# Mutations in a nanobody against a bacterial RNA methyltransferase

The target is an RNA methyltransferase from an unclassified bacterium, and the binder is a nanobody. Both chains are numbered sequentially from their first residue.

Target sequence: MPLPAYALLDNIRSVWNVGSMFRTADAAGLSGLFLTGMTATPPRKDMEKTALGATLSVPWDYWQDSAVAAREIQARGLPLVALEQAPGAQAWDSFDFPFPHCFVVGHEVRGVRPEILDIADHIVEIPMFGTKQSLNVAVSFGILAYQVRRRWLESQA

Starting nanobody: QVQLQESGGGLVQAGGSLRLSCAASGNVFRINIAGWYRQAPGKERELVASINSAGKTNYADSVKGRFTISRDNAKNTVYLQMNSLKPEDTAVYYCAALITLLDPSGNPLDRAINYWGQGTQVTVSS

All structures and outcomes here are computed, not measured: each mutation is judged by how a structure prediction model rates the interface with and without it.

## Round 1: S50A and A112V

The first parent is the starting nanobody. This round shortens S50 in CDR2 to alanine and enlarges A112 in CDR3 to valine. Predicted binding is essentially unchanged, and the parent stays as it is. Both positions lie at the edge of the contact. S50 only grazes the target's G88, and A50 touches P87 and G88 just as lightly. A112 sits near the target's P114, while V112 makes slight contact with E84 and R110 instead. Neither side chain has much to gain or lose here, which probably explains the flat result.

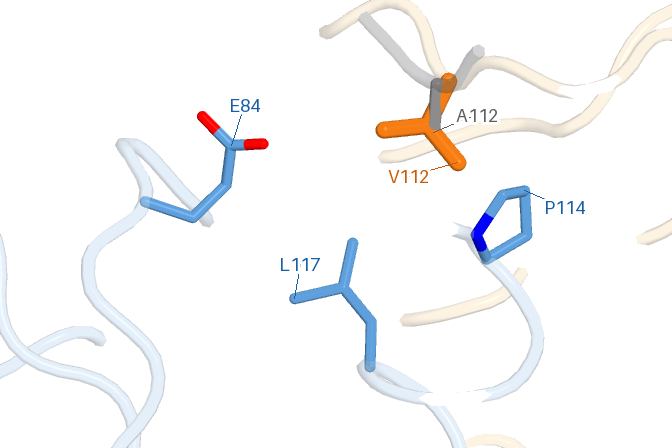
Close-up of A112V, with the old side chain in gray, the new one in orange and target residues E84, P114 and L117 in blue. Here and below, any dashes link polar atoms that lie close in one sampled model; the text goes by what most predictions agree on, which may be fewer bonds.

## Round 2: A34S and D110E

A34 in CDR1 becomes serine, and D110 in CDR3 becomes glutamate, which keeps the negative charge but adds length. The pair is disfavored by the calculation, so the parent is kept. D110 packs against the target's R110 and forms salt bridges with R110 and R113, despite having the like-charged E115 nearby. E110 loses both salt bridges and only brushes V109. The binder's R30 also loses its salt bridge with the target's D118. New CDR2 contacts appear: N52 and A54 pack on D118, and the K56 side chain hydrogen-bonds to the backbone of A120. The lost charge pairing likely outweighs them. Position 34 touches P87 lightly either way, so its share is unclear.

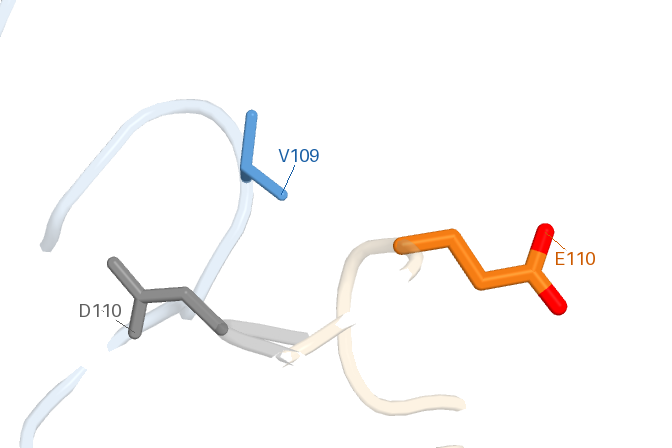
Close-up of D110E near target residue V109, with the old binder laid onto the new pose.

## Round 3: A97W

A single mutation in CDR3 replaces the small A97 with tryptophan, the largest side chain. Predicted affinity drops sharply, and the model no longer settles on a trustworthy placement for the binder. The parent is retained. A97 makes only light contact with the target's P87. Tryptophan could in principle stack on a proline, but a likely reason for the failure is that this spot has no room for so much bulk.

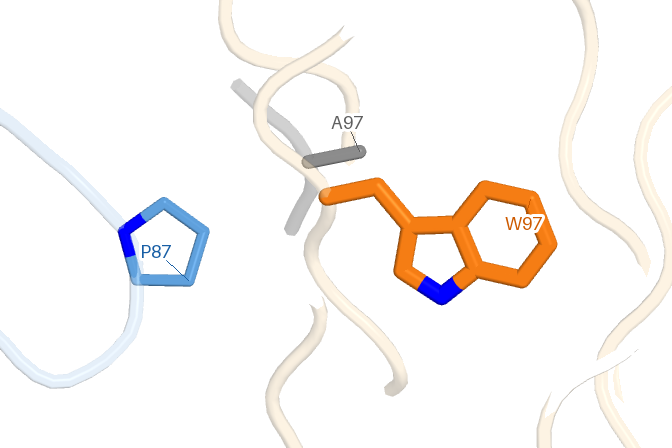
Close-up of A97W beside target residue P87.

## Round 4: A97M, D110M and R111P

Three neighboring CDR3 positions change together: A97 and D110 become methionine, and R111 becomes proline. Computed binding goes down, and the parent does not change. M97 touches P87 as lightly as alanine did. M110 still packs on the target's R110, but it has no charge, so the salt bridges to R110 and R113 are gone. P111 packs on V109 and R110, where R111 packed on R110 alone. The lost charge pairing is a plausible cause, though the three mutations are not separated.

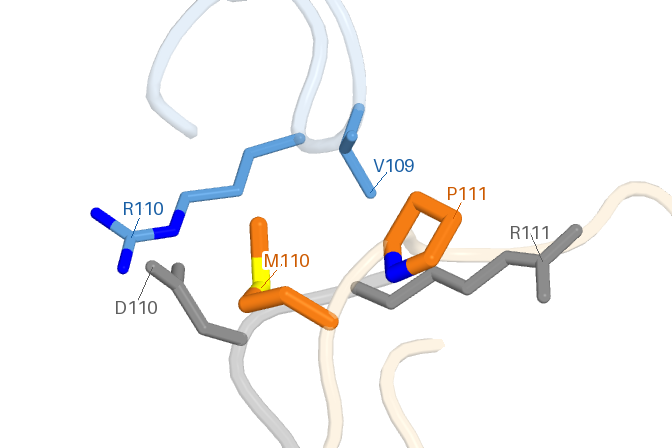
Close-up of D110M and R111P near target residues V109 and R110, with the old binder laid onto the new pose.

## Round 5: K56R and N114L

K56 in CDR2 becomes arginine, keeping its positive charge, and N114 in CDR3 becomes leucine, trading a polar side chain for a greasy one. Predicted binding is stronger, and both mutations are carried forward into the new parent. K56 only skims the target's D121, whereas the R56 side chain hydrogen-bonds to the backbone of A120 and D121. N114 lightly touches Q85, A86 and P87, whereas L114 packs firmly on P87. Arginine's extra hydrogen-bonding capacity and leucine's match to a nonpolar proline both fit the gain, but the round does not show which matters more.

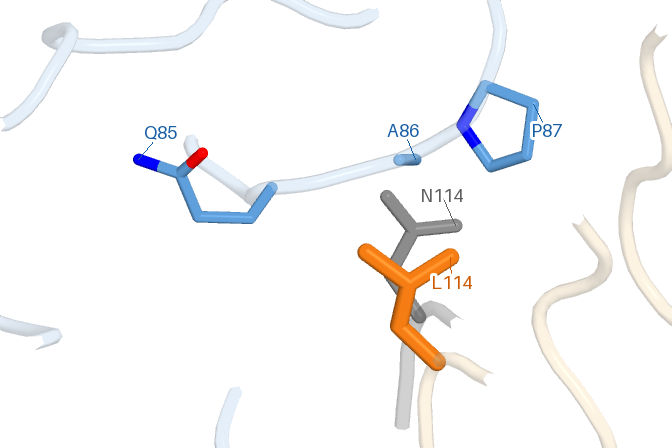
Close-up of N114L with target residues Q85, A86 and P87.

## Round 6: A34Y, S53N and R111H

This round places tyrosine at A34 in CDR1, asparagine at S53 in CDR2 and histidine at R111 in CDR3. The calculation favors the set, and all three mutations join the parent. The contacts give a mixed picture. Y34 still only grazes P87. S53 hydrogen-bonds to the target's D118, while N53 packs on it. R111 packs on the target's R110, and H111 touches R110 and P114 only lightly. Elsewhere, N32 now packs on P114, and N52 packs on D118 and hydrogen-bonds to its backbone. Against that, I33 no longer packs on I123, R56 loses its bond to the backbone of A120, and D110 keeps its salt bridge with R110 but not R113. Removing a positive charge that faces R110 may help, but no single mutation can be credited.

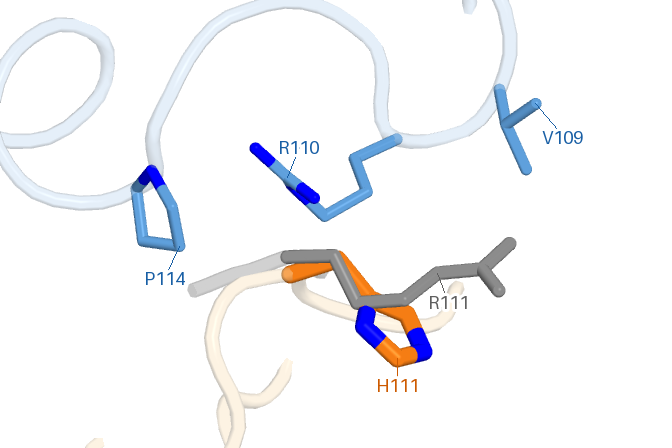
Close-up of R111H with target residues V109, R110 and P114.

## Round 7: N53R

The residue just placed at position 53 in CDR2 changes again, from asparagine to arginine. Predicted affinity increases, and R53 enters the parent. Both side chains pack on the target's D118, so the list of contacts hardly differs. What does differ is charge: arginine is positive and D118 is negative, and that attraction is the likely source of the gain. Because the mutation is made alone, the improvement belongs to it.

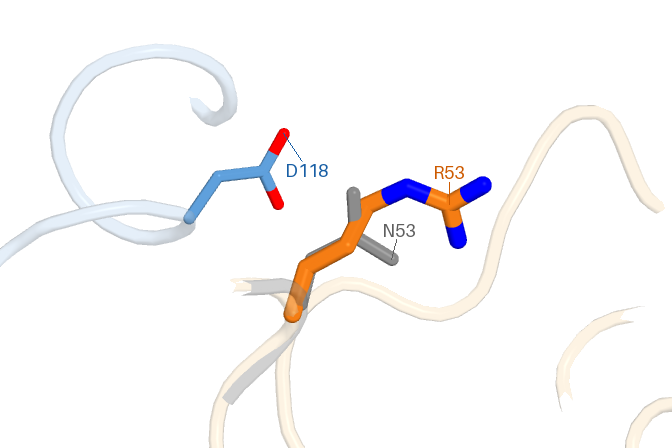
Close-up of N53R at target residue D118.

## Round 8: I33T

I33 in CDR1 becomes threonine, which is shorter and partly polar. The mutation is expected to hurt badly: the model loses confidence in how the binder docks, and the parent stands. I33 packs on the target's P87. Threonine offers less nonpolar surface to that proline, which probably weakens a central anchor. With no reliable placement, its new contacts cannot be read.

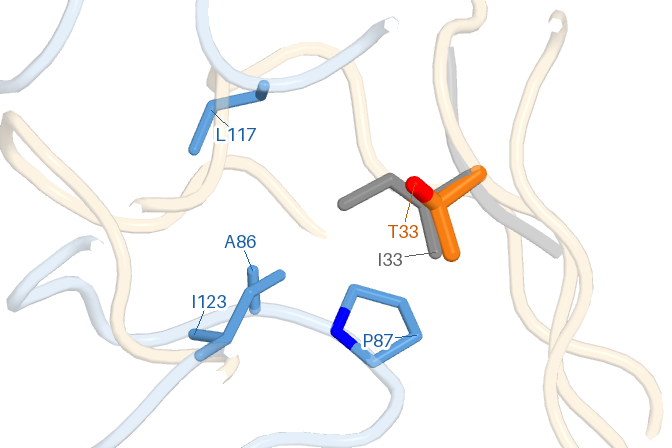
Close-up of I33T, laid onto the earlier design's pose, with target residues A86, P87, L117 and I123.

## Round 9: N32K and S50Y

In CDR1, N32 becomes lysine, and in CDR2, S50 becomes tyrosine. Computed binding falls steeply, again without a dependable docked structure, and neither mutation is kept. N32 packs on the target's P114 and hydrogen-bonds to D118. S50 makes slight contact with P87 and G88. A lysine might be expected to suit the acidic D118, but the target's R113 is also close by. The large tyrosine may crowd a tight spot. The round cannot say which change does the damage.

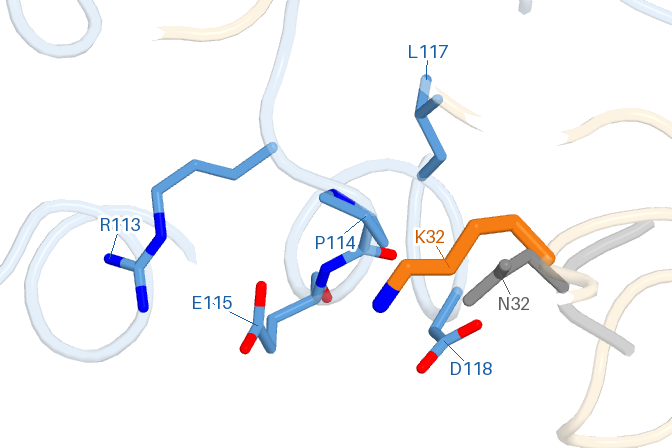
Close-up of N32K, laid onto the earlier design's pose, with target residues R113, P114, E115, L117 and D118.

## Round 10: R30Y, I33Y and G35Y

Three CDR1 positions, R30, I33 and G35, all become tyrosine. Predicted binding is far weaker, no placement is convincing, and the parent is unchanged. R30 forms a salt bridge with the target's D118, I33 packs on P87, and G35 sits close to P87 with no side chain at all. The set gives up a charge that pairs with D118 and adds a lot of bulk beside P87. Either could be responsible.

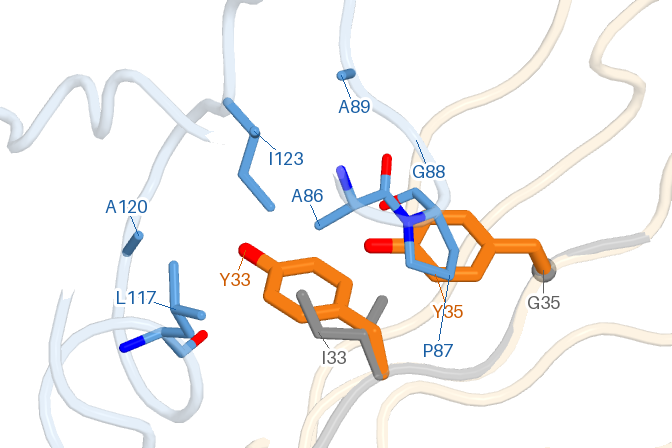
Close-up of I33Y and G35Y, laid onto the earlier design's pose, with target residues A86, P87, G88, A89, L117, A120 and I123.

## Round 11: I33V, N52F and D110W

I33 in CDR1 is trimmed to valine, N52 in CDR2 becomes phenylalanine, and D110 in CDR3 becomes tryptophan. The calculation strongly disfavors the combination and gives no firm docked structure, so the parent remains. In the parent, the N52 side chain hydrogen-bonds to the backbone of L117, D118 and A120, and D110 holds a salt bridge with the target's R110. Phenylalanine cannot make those hydrogen bonds, and tryptophan has no charge for the salt bridge. Those losses probably matter, while the effect of the milder I33V stays hidden.

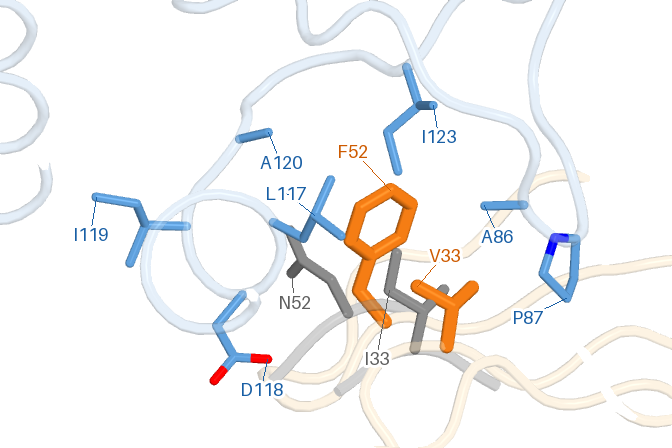
Close-up of I33V and N52F with target residues A86, P87, L117, D118, I119, A120 and I123.

## Round 12: N32I

N32 in CDR1 is changed alone, to the nonpolar isoleucine. Predicted affinity decreases greatly, and N32 stays. Isoleucine actually packs on more of the target, reaching P114, L117 and D118, but it cannot hydrogen-bond to D118 as asparagine does. Two other hydrogen bonds also vanish: N52 to the backbone of L117, and N58 to the backbone of G88. Extra greasy contact apparently does not repay the lost polar ones.

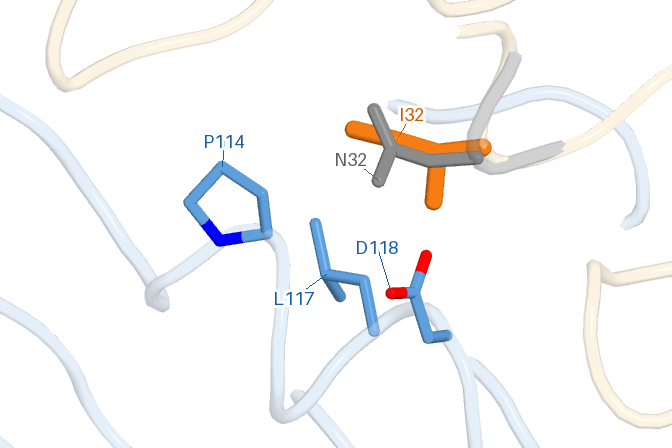
Close-up of N32I with target residues P114, L117 and D118.

## Round 13: S50D, R56V and N58L

Three CDR2 positions change: S50 to aspartate, R56 to valine and N58 to leucine. Together they are expected to hurt severely, leaving no clear docked arrangement, and the parent is kept. R56 packs on the target's D121, and the N58 side chain hydrogen-bonds to the backbone of G88. Valine has no positive charge to offer D121, and leucine cannot hydrogen-bond to G88. S50D adds a negative charge where contact is slight. The losses at 56 and 58 offer a reasonable explanation, but the three effects are not separated.

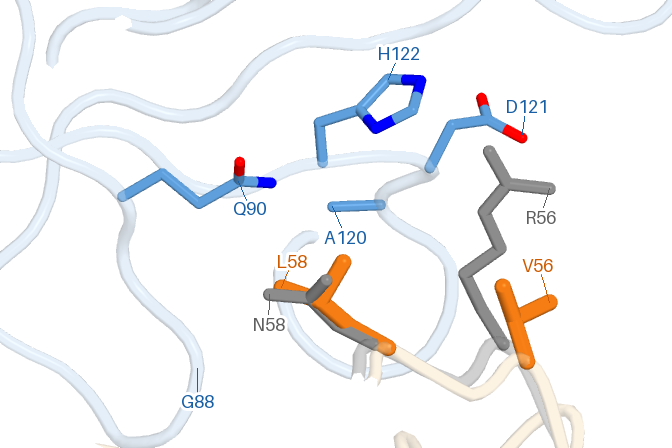
Close-up of R56V and N58L, laid onto the earlier design's pose, with target residues G88, Q90, A120, D121 and H122.

## Round 14: G35V

G35, at the end of CDR1, gains a valine side chain. Computed binding drops by a large margin, and glycine is retained. V35 does pack on the target's P87, which G35 only brushes. The whole binder shifts, however. I33 and Y37 stop packing on P87, and the Y37 side chain loses its hydrogen bond to the backbone of G88. The added bulk seems to push established neighbors off the same small surface.

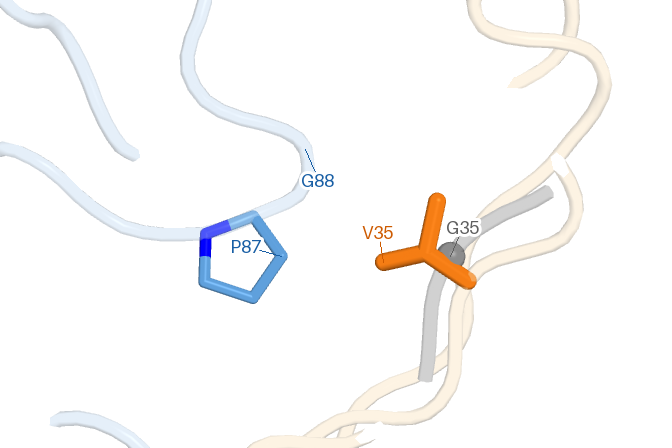
Close-up of G35V with target residues P87 and G88.

## Round 15: Y34L, S50T and R53T

Y34 in CDR1 becomes leucine, while S50 and R53 in CDR2 both become threonine. Predicted binding is much weaker, and none of the three is adopted. L34 touches P87 as lightly as Y34, and T50 now packs on P87. T53 hydrogen-bonds to the target's D118 through both its backbone and its side chain, but it lacks arginine's positive charge. The binder also moves: R30 loses its salt bridge with D118, and N32 loses its contacts with P114 and D118. New packing by L98 on E84 and A86, and by P108 on R110, does not make up for this. Weaker charge attraction around D118 is a likely factor.

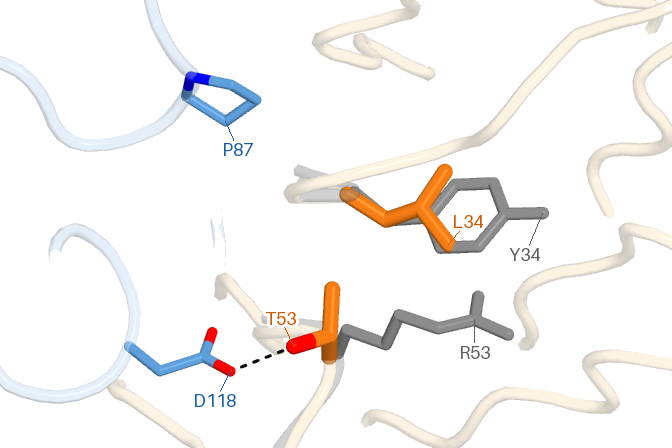
Close-up of Y34L and R53T with target residues P87 and D118, with the old binder laid onto the new pose.

## Round 16: G35L and S50N

G35 in CDR1 becomes leucine, and S50 in CDR2 becomes asparagine. The pair is disfavored by the calculation, and the parent holds. Both new side chains graze the target's I123. I33 swaps its packing on P87 for L117 and I123, and N52 gains packing on I119. In exchange, N58 loses its hydrogen bond to the backbone of G88, and L98 no longer packs on P87. Bulk at these small positions may again be displacing the contacts around P87 and G88.

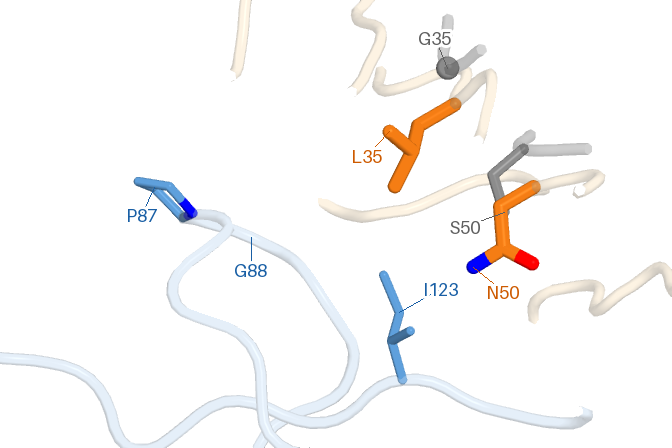
Close-up of G35L and S50N with target residues P87, G88 and I123.

## Round 17: T100I

T100 in CDR3 becomes the greasier isoleucine. Computed binding goes down, and threonine stays. The local contact looks better, since I100 packs on the target's P114 where T100 only brushes it. Yet N58 loses its hydrogen bond to the backbone of G88, and both D110 and H111 stop packing on the target's R110. One extra nonpolar contact probably does not cover those losses.

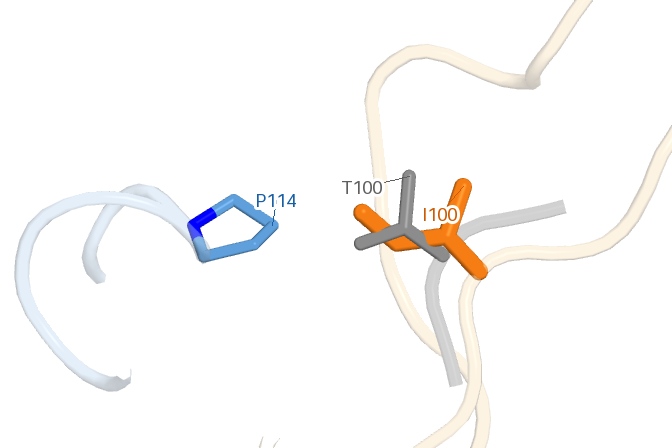
Close-up of T100I at target residue P114.

## Round 18: R30Q, R56K and A97K

R30 in CDR1 becomes glutamine, R56 in CDR2 returns to lysine, and A97 in CDR3 also becomes lysine. Predicted affinity falls drastically, with no credible docked structure, and the parent is untouched. R30 forms a salt bridge with the target's D118, which the uncharged glutamine cannot do. R56 packs on D121, and A97 lies lightly against P87, where a long charged side chain has little to pair with. The missing salt bridge is a plausible cause, though the mutations are not tested apart.

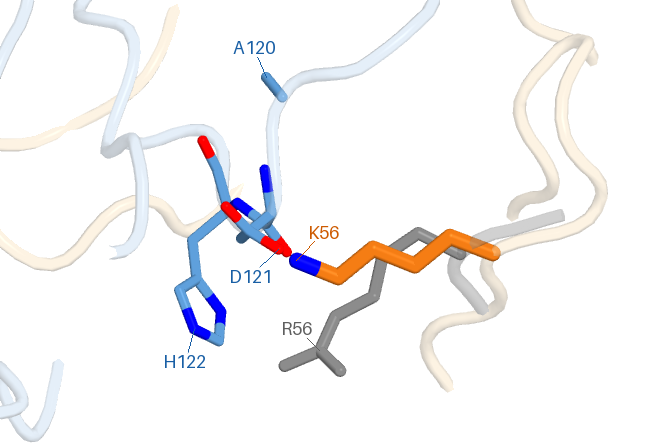
Close-up of R56K, laid onto the earlier design's pose, with target residues A120, D121 and H122.

## The best design

The best design is the parent from round 7. It carries A34Y, S53R, K56R, R111H and N114L, and its predicted binding is far stronger than that of the starting nanobody.

Final nanobody: QVQLQESGGGLVQAGGSLRLSCAASGNVFRINIYGWYRQAPGKERELVASINRAGRTNYADSVKGRFTISRDNAKNTVYLQMNSLKPEDTAVYYCAALITLLDPSGNPLDHAILYWGQGTQVTVSS

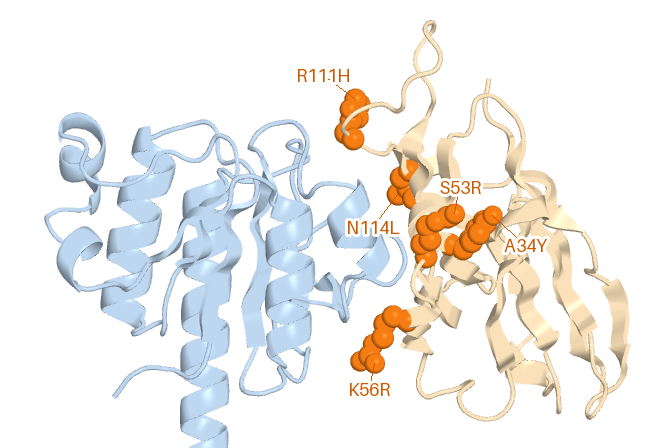
The whole final complex, with the target in pale blue, the binder in pale orange and the side chains that differ from the start shown as orange spheres.

## What this target wants from a binder

The predictions favor positive charge facing the target's acidic D118 and D121. Position 53 gives the clearest evidence, because arginine improves on asparagine there in a mutation made alone. Arginine at 56 arrives in a favorable pair, and R30 forms a salt bridge with D118. The rounds that remove R30 or R56 all fare far worse, but always alongside other changes.

Polar side chains matter in the same region. N32 should stay asparagine, since isoleucine alone is strongly disfavored despite its wider packing. N52 and N58 hydrogen-bond to the target's backbone, and replacing either with a greasy residue coincides with a large loss, though only in combinations.

Around P87 and G88 the target appears to want a compact, nonpolar fit. I33 is best left alone: threonine by itself is very costly, and valine and tyrosine fail in combinations. L114 packs on P87 and comes in with a favorable pair. G35 should stay glycine, as valine alone is strongly disfavored and larger residues do no better in company. Tryptophan at 97 is also very costly, so alanine is the safer choice. At 50, alanine seems tolerated, while every larger residue tried sits in a losing combination.

Facing the target's R110, a negative charge at 110 looks valuable, and aspartate seems to suit it better than the longer glutamate, although no mutation there is tested alone. Histidine at 111 is accepted as part of a favorable set. Threonine at 100 is preferred to isoleucine.

The broadest lesson is that a new contact is not a gain in itself. N32I, G35V and T100I each add packing where they sit, yet each is predicted to weaken binding as contacts elsewhere are lost.